Substitutions in a minibinder against molybdenum cofactor guanylyltransferase

The target was molybdenum cofactor guanylyltransferase from Neorhodopirellula lusitana.

Target sequence: MSIRKAFFLVETISMANRSSCPLLGVVLAGGRSSRMGRCKALLTHTDGTTFLHQAIEQVRPLSEVVACAIAQDQQDVAQIIPADVTTLRDQCDQRGPAEGLLRALEFAASHACVGAFVIPVDVPALGTSELQLVQQSFECFPNDVSCAVSDNSPDRLEPLIAIYPTGLLPSIAALAKSDNRSLYRFIKKHSHHRVPLPPHTLKNVNHPDDWNEPSPHDSKS

Starting binder sequence: MTLNPADSETKNPEVIAMREELYRLFQAGASAAERWAAYGRHLSRFNAEEREDITDYLFELEVEDAW

This is the structural model for those sequences.
């Protein structure tokens, strides 16, 4: 009885409310770069916008729900996360990005999202128009990872600019507990699609002296 | 954080030894450029399949750098 009602409601809601793939947008801000001693999420554009806030706003238009994944003890980042963005905390620090992705996929599963759209904070030139290309790939192949690559280096995956299907939760949980927690290798071993993006949008920035640009988001909002 | 260098699809001992050296350099704080240079000194010892295994591992280490 309740199972039949739940099944009917899910199908009815899917047909009426979803003409697209509902995604969790998740900004991975848990990388403190222990070798650098800096919090990349708090770096700023010349207009004062943090890398964190810009990343959140770039993924938001493509997301049903938005979250920010941080380390357990990152109170300085937690304090600036917008009130409408969910904070996801690592359960085991220093486990790399697979831990944050695991938290994201658990949240996506509990919120009826079909995938987690992962982006990092240290790619400040990456915009919503580039992210839409990744989303379009995922809409065509929603059971497969859609992963960015540079137009000029298509053999190098960008595992932190990707959409992971929620169905990969058990596999990511196993990866996060293993002795080889490589998302790069994970994607190569699973069905995936490579989405070429312009090389300049994929430039990593790790120091304030390496970025002298205003936020690209403010030109259209 | 562990990226097990012995977990090579080629299972070639020379490939694994190269991956182990790259992992040691990574743990010691060597830059990506330094790790690529270390591999480059041995490039001629490896065929195309072995080179792909090692270059993929170098990319895996760079993902961890960015984190």
């Amino acid at each position: 009885m309740s199972i039949r009602k739940a099944f009917f409601l899910v199908e009815t809601i899917s047909m009426a409310n979803r003409s697209s793939c509902p995604l969790l947008g998740v900004v991975l801000a848990g990388g403190r770069s222990s070798r650098m001693g800096r919090c990349k999420a708090l770096l700023t554009h010349t207009d004062g916008t943090t890398f964190l806030h810009q990343a959140i706003e770039q993924v938001r238009p493509l997301s049903e729900v938005v979250a920010c994944a941080i380390a357990q003890d990152q109170q300085d980042v937690a304090q600036i996360i917008p009130a409408d963005v969910t904070t996801l905390r690592d359960q085991c620090d220093q486990r790399g990005p697979a831990e944050g992705l695991l938290r994201a996929l658990e949240f996506a599963a509990s919120h009826a999202c079909v995938g987690a759209f992962v982006i990092p904070v240290d790619v400040p030139a990456l915009g919503t128009s580039e992210l839409q290309l990744v989303q379009q790939s995922f809409e065509c192949f929603p059971n497969d990872v859609s992963c960015a690559v540079s137009d000029n280096s298509p053999d190098r995956l960008e595992p932190l600019i990707a959409i992971y299907p929620t169905g990969l939760l058990p596999s990511i949980a196993a990866l996060a507990k293993s002795d080889n927690r490589s998302l790069y290798r994970f994607i190569k071993k699973h069905s995936h699609h490579r989405v070429p993006l312009p090389p300049h949008t994929l430039k990593n920035v790790n120091h304030p002296d390496d970025w002298n640009e205003p936020s690209p988001h403010d030109s259209k909002s | 954080m562990t990226l097990n260098p012995a977990d090579s699809e080629t299972k070639n001992p020379e490939v694994i030894a190269m991956r182990e050296e790259l992992y040691r350099l990574f743990q010691a704080g060597a830059s990506a450029a330094e790790r690529w240079a270390a591999y480059g000194r041995h490039l001629s010892r490896f065929n195309a399949e072995e080179r792909e295994d090692i270059t993929d591992y170098l990319f895996e280490l760079e993902v961890e750098d960015a984190w």

All structures and binding outcomes described here came from computational prediction, and none was measured.

1. The first variant, E52A/D56S/E60Q, removed acidic side chains from the binder's third helix. E52 and D56 had formed salt bridges with target K188, and D56 also lay against target Y184. E60 had hydrogen-bonded to target S182 and rested on Y184. Predicted affinity fell far below that of the starting design, which remained the running best. Q60 kept the contacts of E60 and added hydrogen bonds to the target backbone at L183 and Y184, but A52 made no stable contact and S56 retained only the packing on Y184. Lost charge pairing with K188 was the likeliest cause, although no substitution was tested alone.

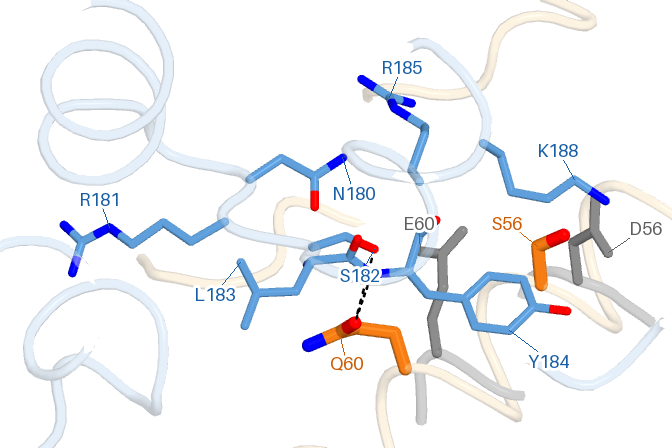
Binder substitutions E60Q and D56S near target S182, Y184 and K188, with old side chains in gray, new ones in orange and target residues in blue. Each close-up shows one of several predicted models, with close polar atoms joined by dashes; the text counts only contacts that most of the models share.

2. G29Y/E60L/E64Y introduced larger or less polar side chains. Binder G29 had only grazed target R35, E64 had lightly touched target G96 and P97, and E60 had supplied the hydrogen bond to S182. The modelled interface deteriorated sharply, and the variant was dropped. Both tyrosines found surfaces to lie on, Y29 at target R35 and M36 and Y64 at G96 and P97. However, L60 could not hydrogen-bond to S182, and binder residues 2 to 4 lost contacts with target D179, R181 and S182. The added packing apparently did not repay these losses.

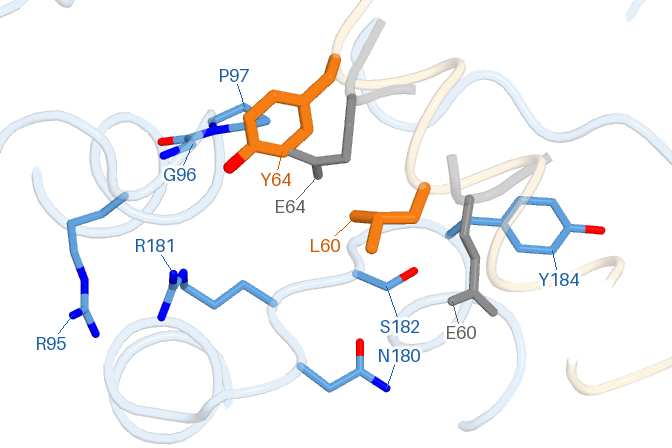
Binder substitutions E60L and E64Y with target G96, P97, S182 and Y184.

3. In E9S/G40A/V63E, binder E9 had formed a salt bridge with target K189, G40 had no consistent partner, and V63 had sat against target P159, L160 and Y184. This variant was predicted to bind much worse, so the starting design stood. Neither S9 nor A40 engaged the target, and binder N4 lost its hold on target D179. E63 reached the target backbone at L183 and Y184 but no longer packed on L160. Placing a carboxylate in a largely nonpolar site may have cost more than the new hydrogen bonds returned.

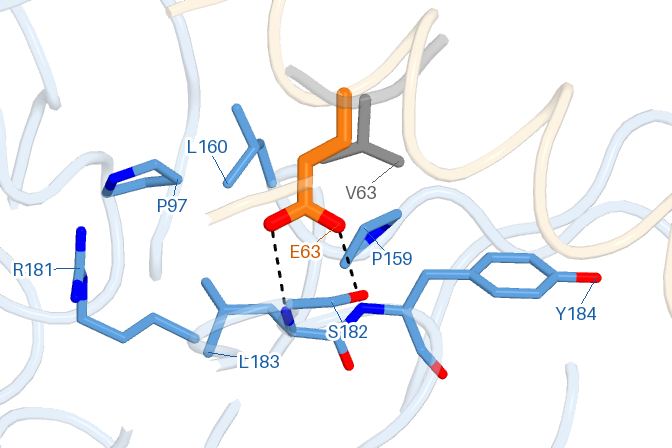
Binder substitution V63E among target P97, P159, L160, L183 and Y184.

4. T2A/F59H/E60S altered the binder's N-terminal loop and third helix. T2 had made a backbone hydrogen bond with target R181, F59 had packed on target R156 and Y184, and E60 had contacted S182 and Y184. Predicted affinity rose, and the variant became the running best. A2 preserved the backbone bond, H59 kept the ring packing while adding a hydrogen bond to R156, and S60 still bonded to S182. Smaller or more polar side chains thus seemed sufficient here, though the gain could not be assigned to any one of them.

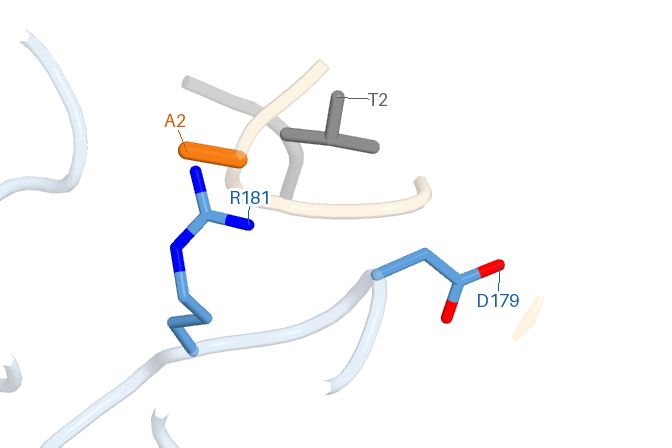
Binder substitution T2A beside target D179 and R181.

5. A2Q/E64S replaced binder A2, which bonded to target R181 through its backbone, and E64, which lay at the margin of target G96 and P97. The variant scored below the running best and was set aside. Q2 maintained the backbone bond, but S64 had no lasting contact, and binder A66 lost its backbone hydrogen bond to target K40. A looser end to the third helix was one possible explanation.

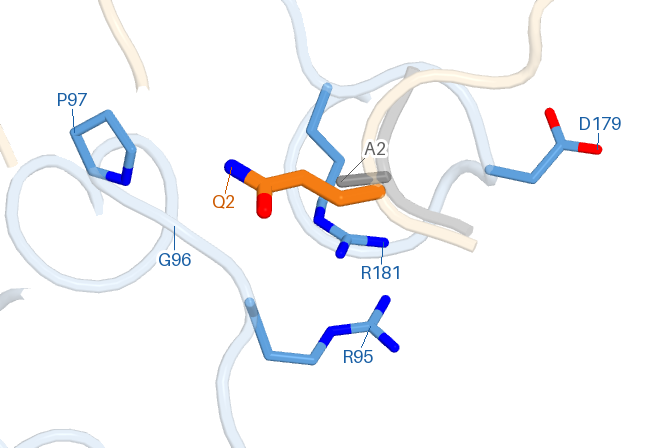
Binder substitution A2Q with target R95, D179 and R181.

6. The next variant was D7L/H59Y/E64M. Binder D7 had hydrogen-bonded to target N180 and held target R185 through both a salt bridge and a backbone hydrogen bond. H59 had engaged R156 and Y184, whereas E64 only brushed G96 and P97. Predicted binding was weaker, and the running best was kept. The binder shifted on the target: Y59 moved to target L157 and P159 while staying on Y184, neither L7 nor M64 made steady contact, and binder residues 2 to 4 lost interactions. Removing the aspartate may have released the N-terminal loop, but the shift made individual effects hard to judge.

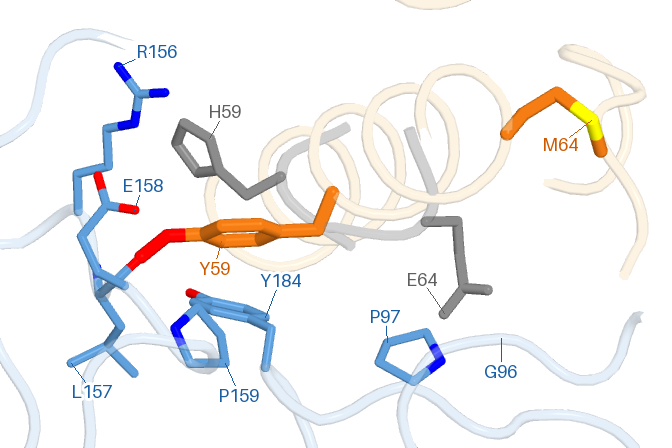
Binder substitutions H59Y and E64M with target G96, P97, R156, L157, P159 and Y184.

7. The single substitution E9Q neutralized the binder residue that paired with target K189. Predicted affinity was essentially unchanged, and the substitution was not adopted. Q9 made only glancing contact with target R185 and K189. This salt bridge therefore appeared dispensable, which suggested that its loss was not the main problem in variant 3.

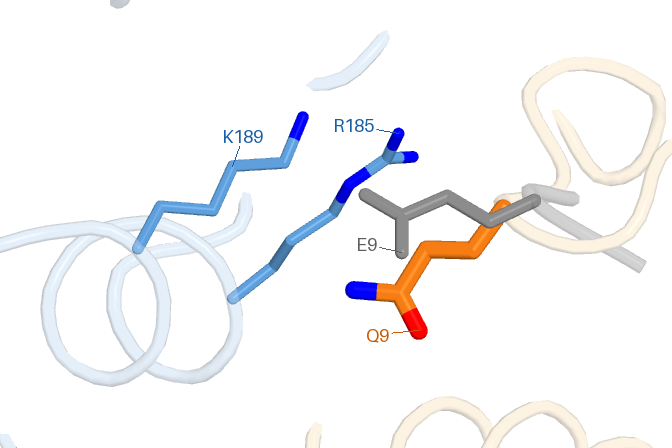
Binder substitution E9Q near target R185 and K189.

8. E64M was then tested alone, replacing the binder glutamate that skimmed target G96 and P97. The modelled interface improved, and this variant became the running best. M64 settled against G96, although binder W67 lost its packing on target L28. A flexible, nonpolar side chain probably suited this glycine and proline surface better than a carboxylate. The same substitution had been present in variant 6, where its benefit was presumably masked by the accompanying changes.

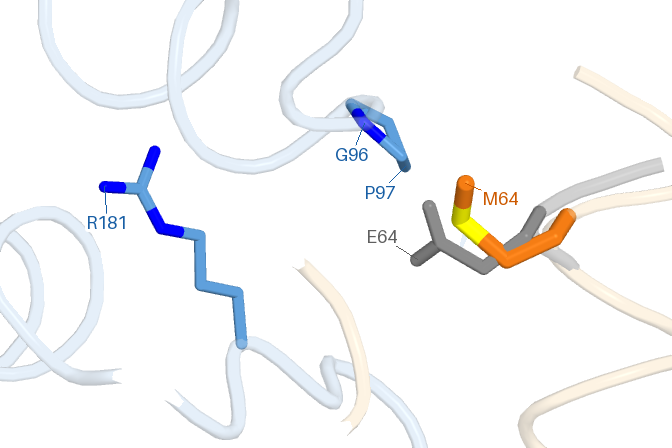
Binder substitution E64M with target G96, P97 and R181.

9. M1N/E62W/W67L changed both ends of the binder. M1 had scarcely touched target D179, E62 had formed a salt bridge with target R156, and W67 had lain across target G30, G31, G96 and P97. The variant scored far below the running best and was discarded. It could not be placed on the target with confidence, so no new contacts could be read. Losing the charge pair, or the broad indole ring that covered the glycine-rich surface, could each have contributed.

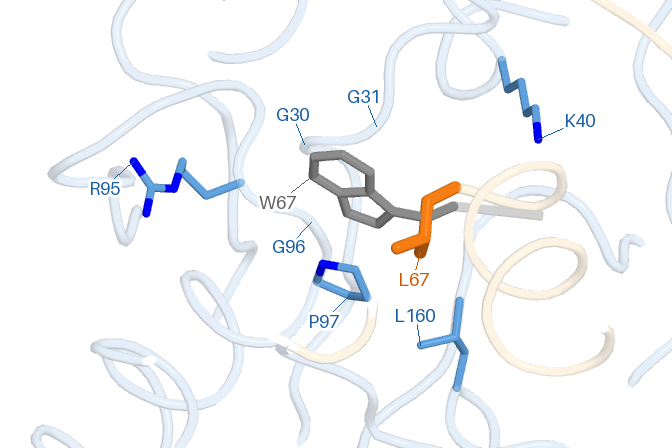
Binder substitution W67L, laid onto the earlier design's pose, near target G30, G31, G96 and P97.

10. S60P/E62G replaced two residues of the binder's third helix, S60 having hydrogen-bonded to target S182 and E62 having paired with target R156. Predicted affinity fell steeply, leaving the running best in place. Again, no reliable binding arrangement emerged. Neither new residue could reproduce the side-chain interaction it replaced, and since proline and glycine both tend to destabilize helices, the main binding helix may itself have been disturbed.

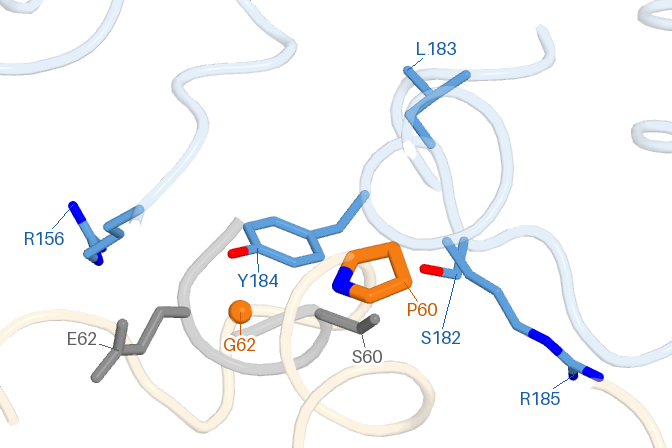
Binder substitutions S60P and E62G, laid onto the earlier design's pose, with target R156, S182 and Y184.

11. A2S/H59F/M64E returned two positions to their starting residues and placed serine at position 2. Binder A2 had packed on target R95 besides bonding to R181, H59 had rested on R156 and Y184, and M64 on G96. Predicted binding was much weaker, and the variant was not retained. S2 kept the backbone bond without the R95 packing, F59 packed as histidine had, and E64 once more made only marginal contact. Reversing the substitution favored in variant 8 probably accounted for part of the decline.

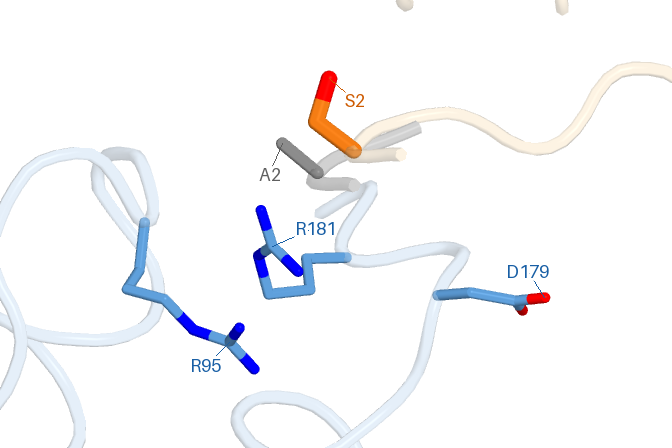
Binder substitution A2S beside target R95, D179 and R181.

12. R35Y/L43A changed two residues in the binder's second helix, neither of which had a steady contact with the target. The variant was predicted to bind better and became the running best. Y35 and A43 also stayed clear of the target, while binder M64 extended its packing to target P97. Direct contacts did not explain the gain. Removing a positive charge facing an arginine-rich target, or subtly repacking the binder's helices, may have helped.

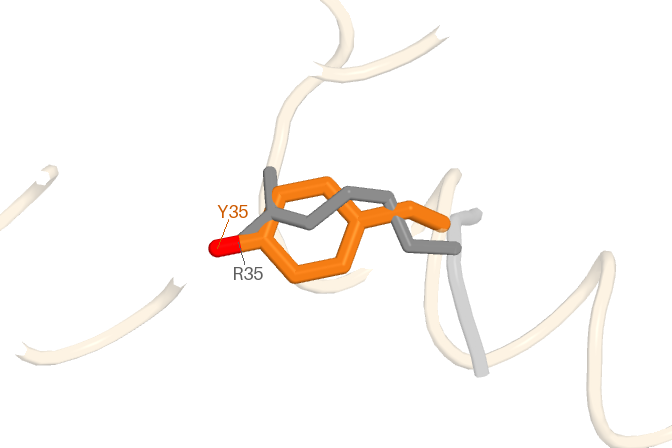
Binder substitution R35Y, with no target residue close enough to be drawn.

13. A2T/L3M/G29A involved only binder loops. A2 had made the backbone bond to target R181, L3 had packed on target S182, and G29 had lain just within reach of target R35. The result scored far below the running best, which was kept. No dependable model of the complex was obtained. Threonine had been accommodated at position 2 in the starting design, so suspicion fell more on L3M or on G29A, which might have restricted a turn that needed glycine.

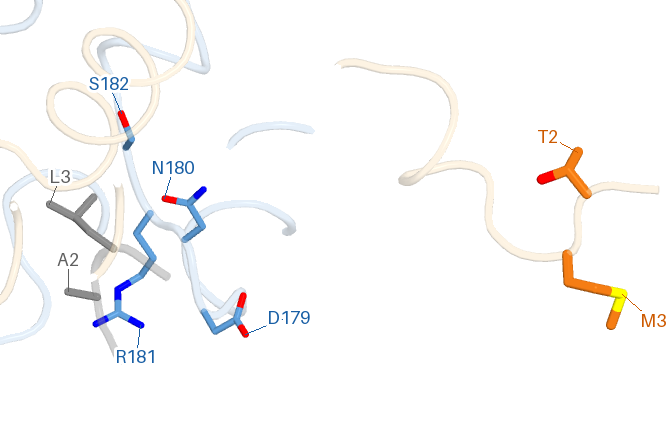
Binder substitutions L3M and A2T, laid onto the earlier design's pose, near target D179, R181 and S182.

14. D7L/H59Y repeated part of variant 6 on the current running best. Binder D7 had bonded to target N180 and R185, despite lying near the like-charged D179, and H59 had packed on R156 and Y184. The modelled interface deteriorated markedly, and neither substitution was kept. Y59 had the same packing partners as histidine, whereas L7 merely rested on D179 and N180, and binder M64 slipped off target P97. Loss of the polar bonds at position 7 was the more evident explanation, though the tyrosine could not be excluded.

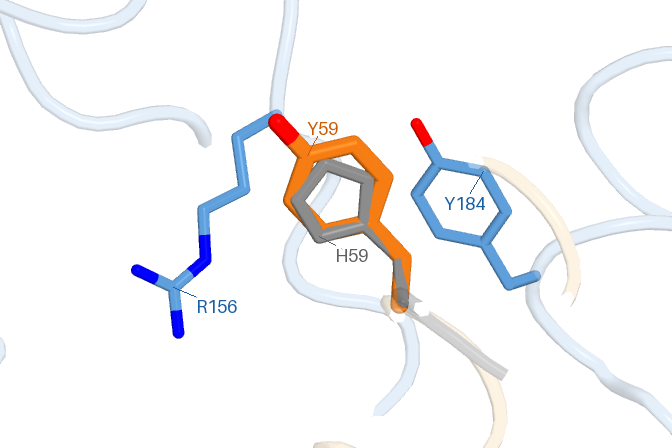
Binder substitution H59Y against target R156 and Y184.

15. In M1Y/D7N/S60N, binder M1 had loosely bordered target residues 178 to 181, D7 had held N180 and R185, and S60 had hydrogen-bonded to S182. Predicted affinity fell by a large margin, and the variant was rejected. Y1 remained peripheral and N60 kept the S182 bond. N7, however, bonded to the backbone of target D179 in place of N180 and R185, and binder L3 and N4 lost interactions. Because asparagine resembles aspartate in size, this suggested that the negative charge helped position the loop.

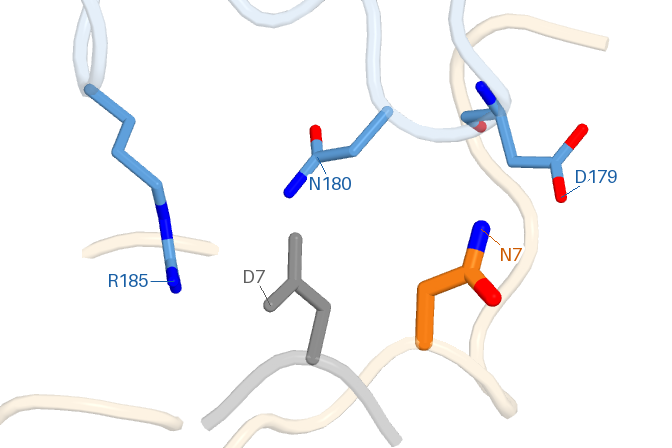
Binder substitution D7N with target D179, N180 and R185.

The best design overall was variant 12, which carried T2A/R35Y/L43A/F59H/E60S/E64M. Its interface was modelled with confidence, and it was predicted to bind far better than the starting design.

Final binder sequence: MALNPADSETKNPEVIAMREELYRLFQAGASAAEYWAAYGRHASRFNAEEREDITDYLHSLEVMDAW

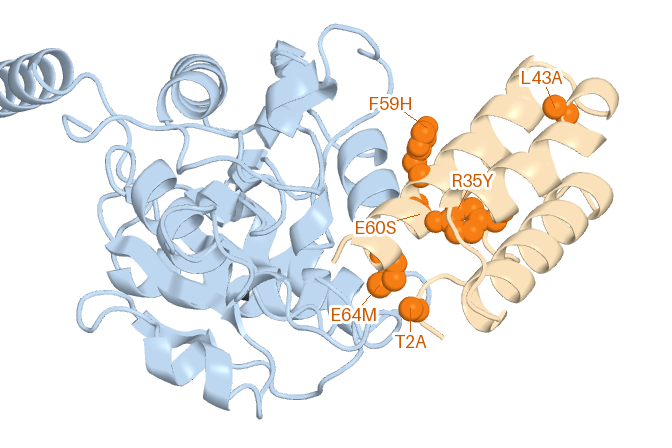
The final complex, with the target in pale blue, the binder in pale orange and side chains that differ from the start as orange spheres.

Taken together, the predictions favored a binder whose third helix presented acidic residues to the target's basic ones: E52 and D56 to K188, E62 to R156 and D65 to R35. Between these, they favored histidine at binder position 59 against target R156 and Y184, and a small hydrogen-bonding residue at 60 for target S182. The target's less polar surface was matched by valine at 63 on P159 and L160, methionine at 64 on G96 and P97, and tryptophan at 67 across G30, G31, G96 and P97. In the binder's N-terminal loop, the preferred arrangement had A2, L3 and N4 along target residues 179 to 182, with aspartate at 7 holding N180 and R185.

The predictions disfavored variants that removed the acids at binder positions 7, 52, 56 or 62, placed a charge at 63, shrank W67, or put proline and glycine into the third helix. Most of these preferences were inferred from combined substitutions. Only two were isolated: methionine was predicted to bind better than glutamate at position 64, and the charge at position 9 made little difference.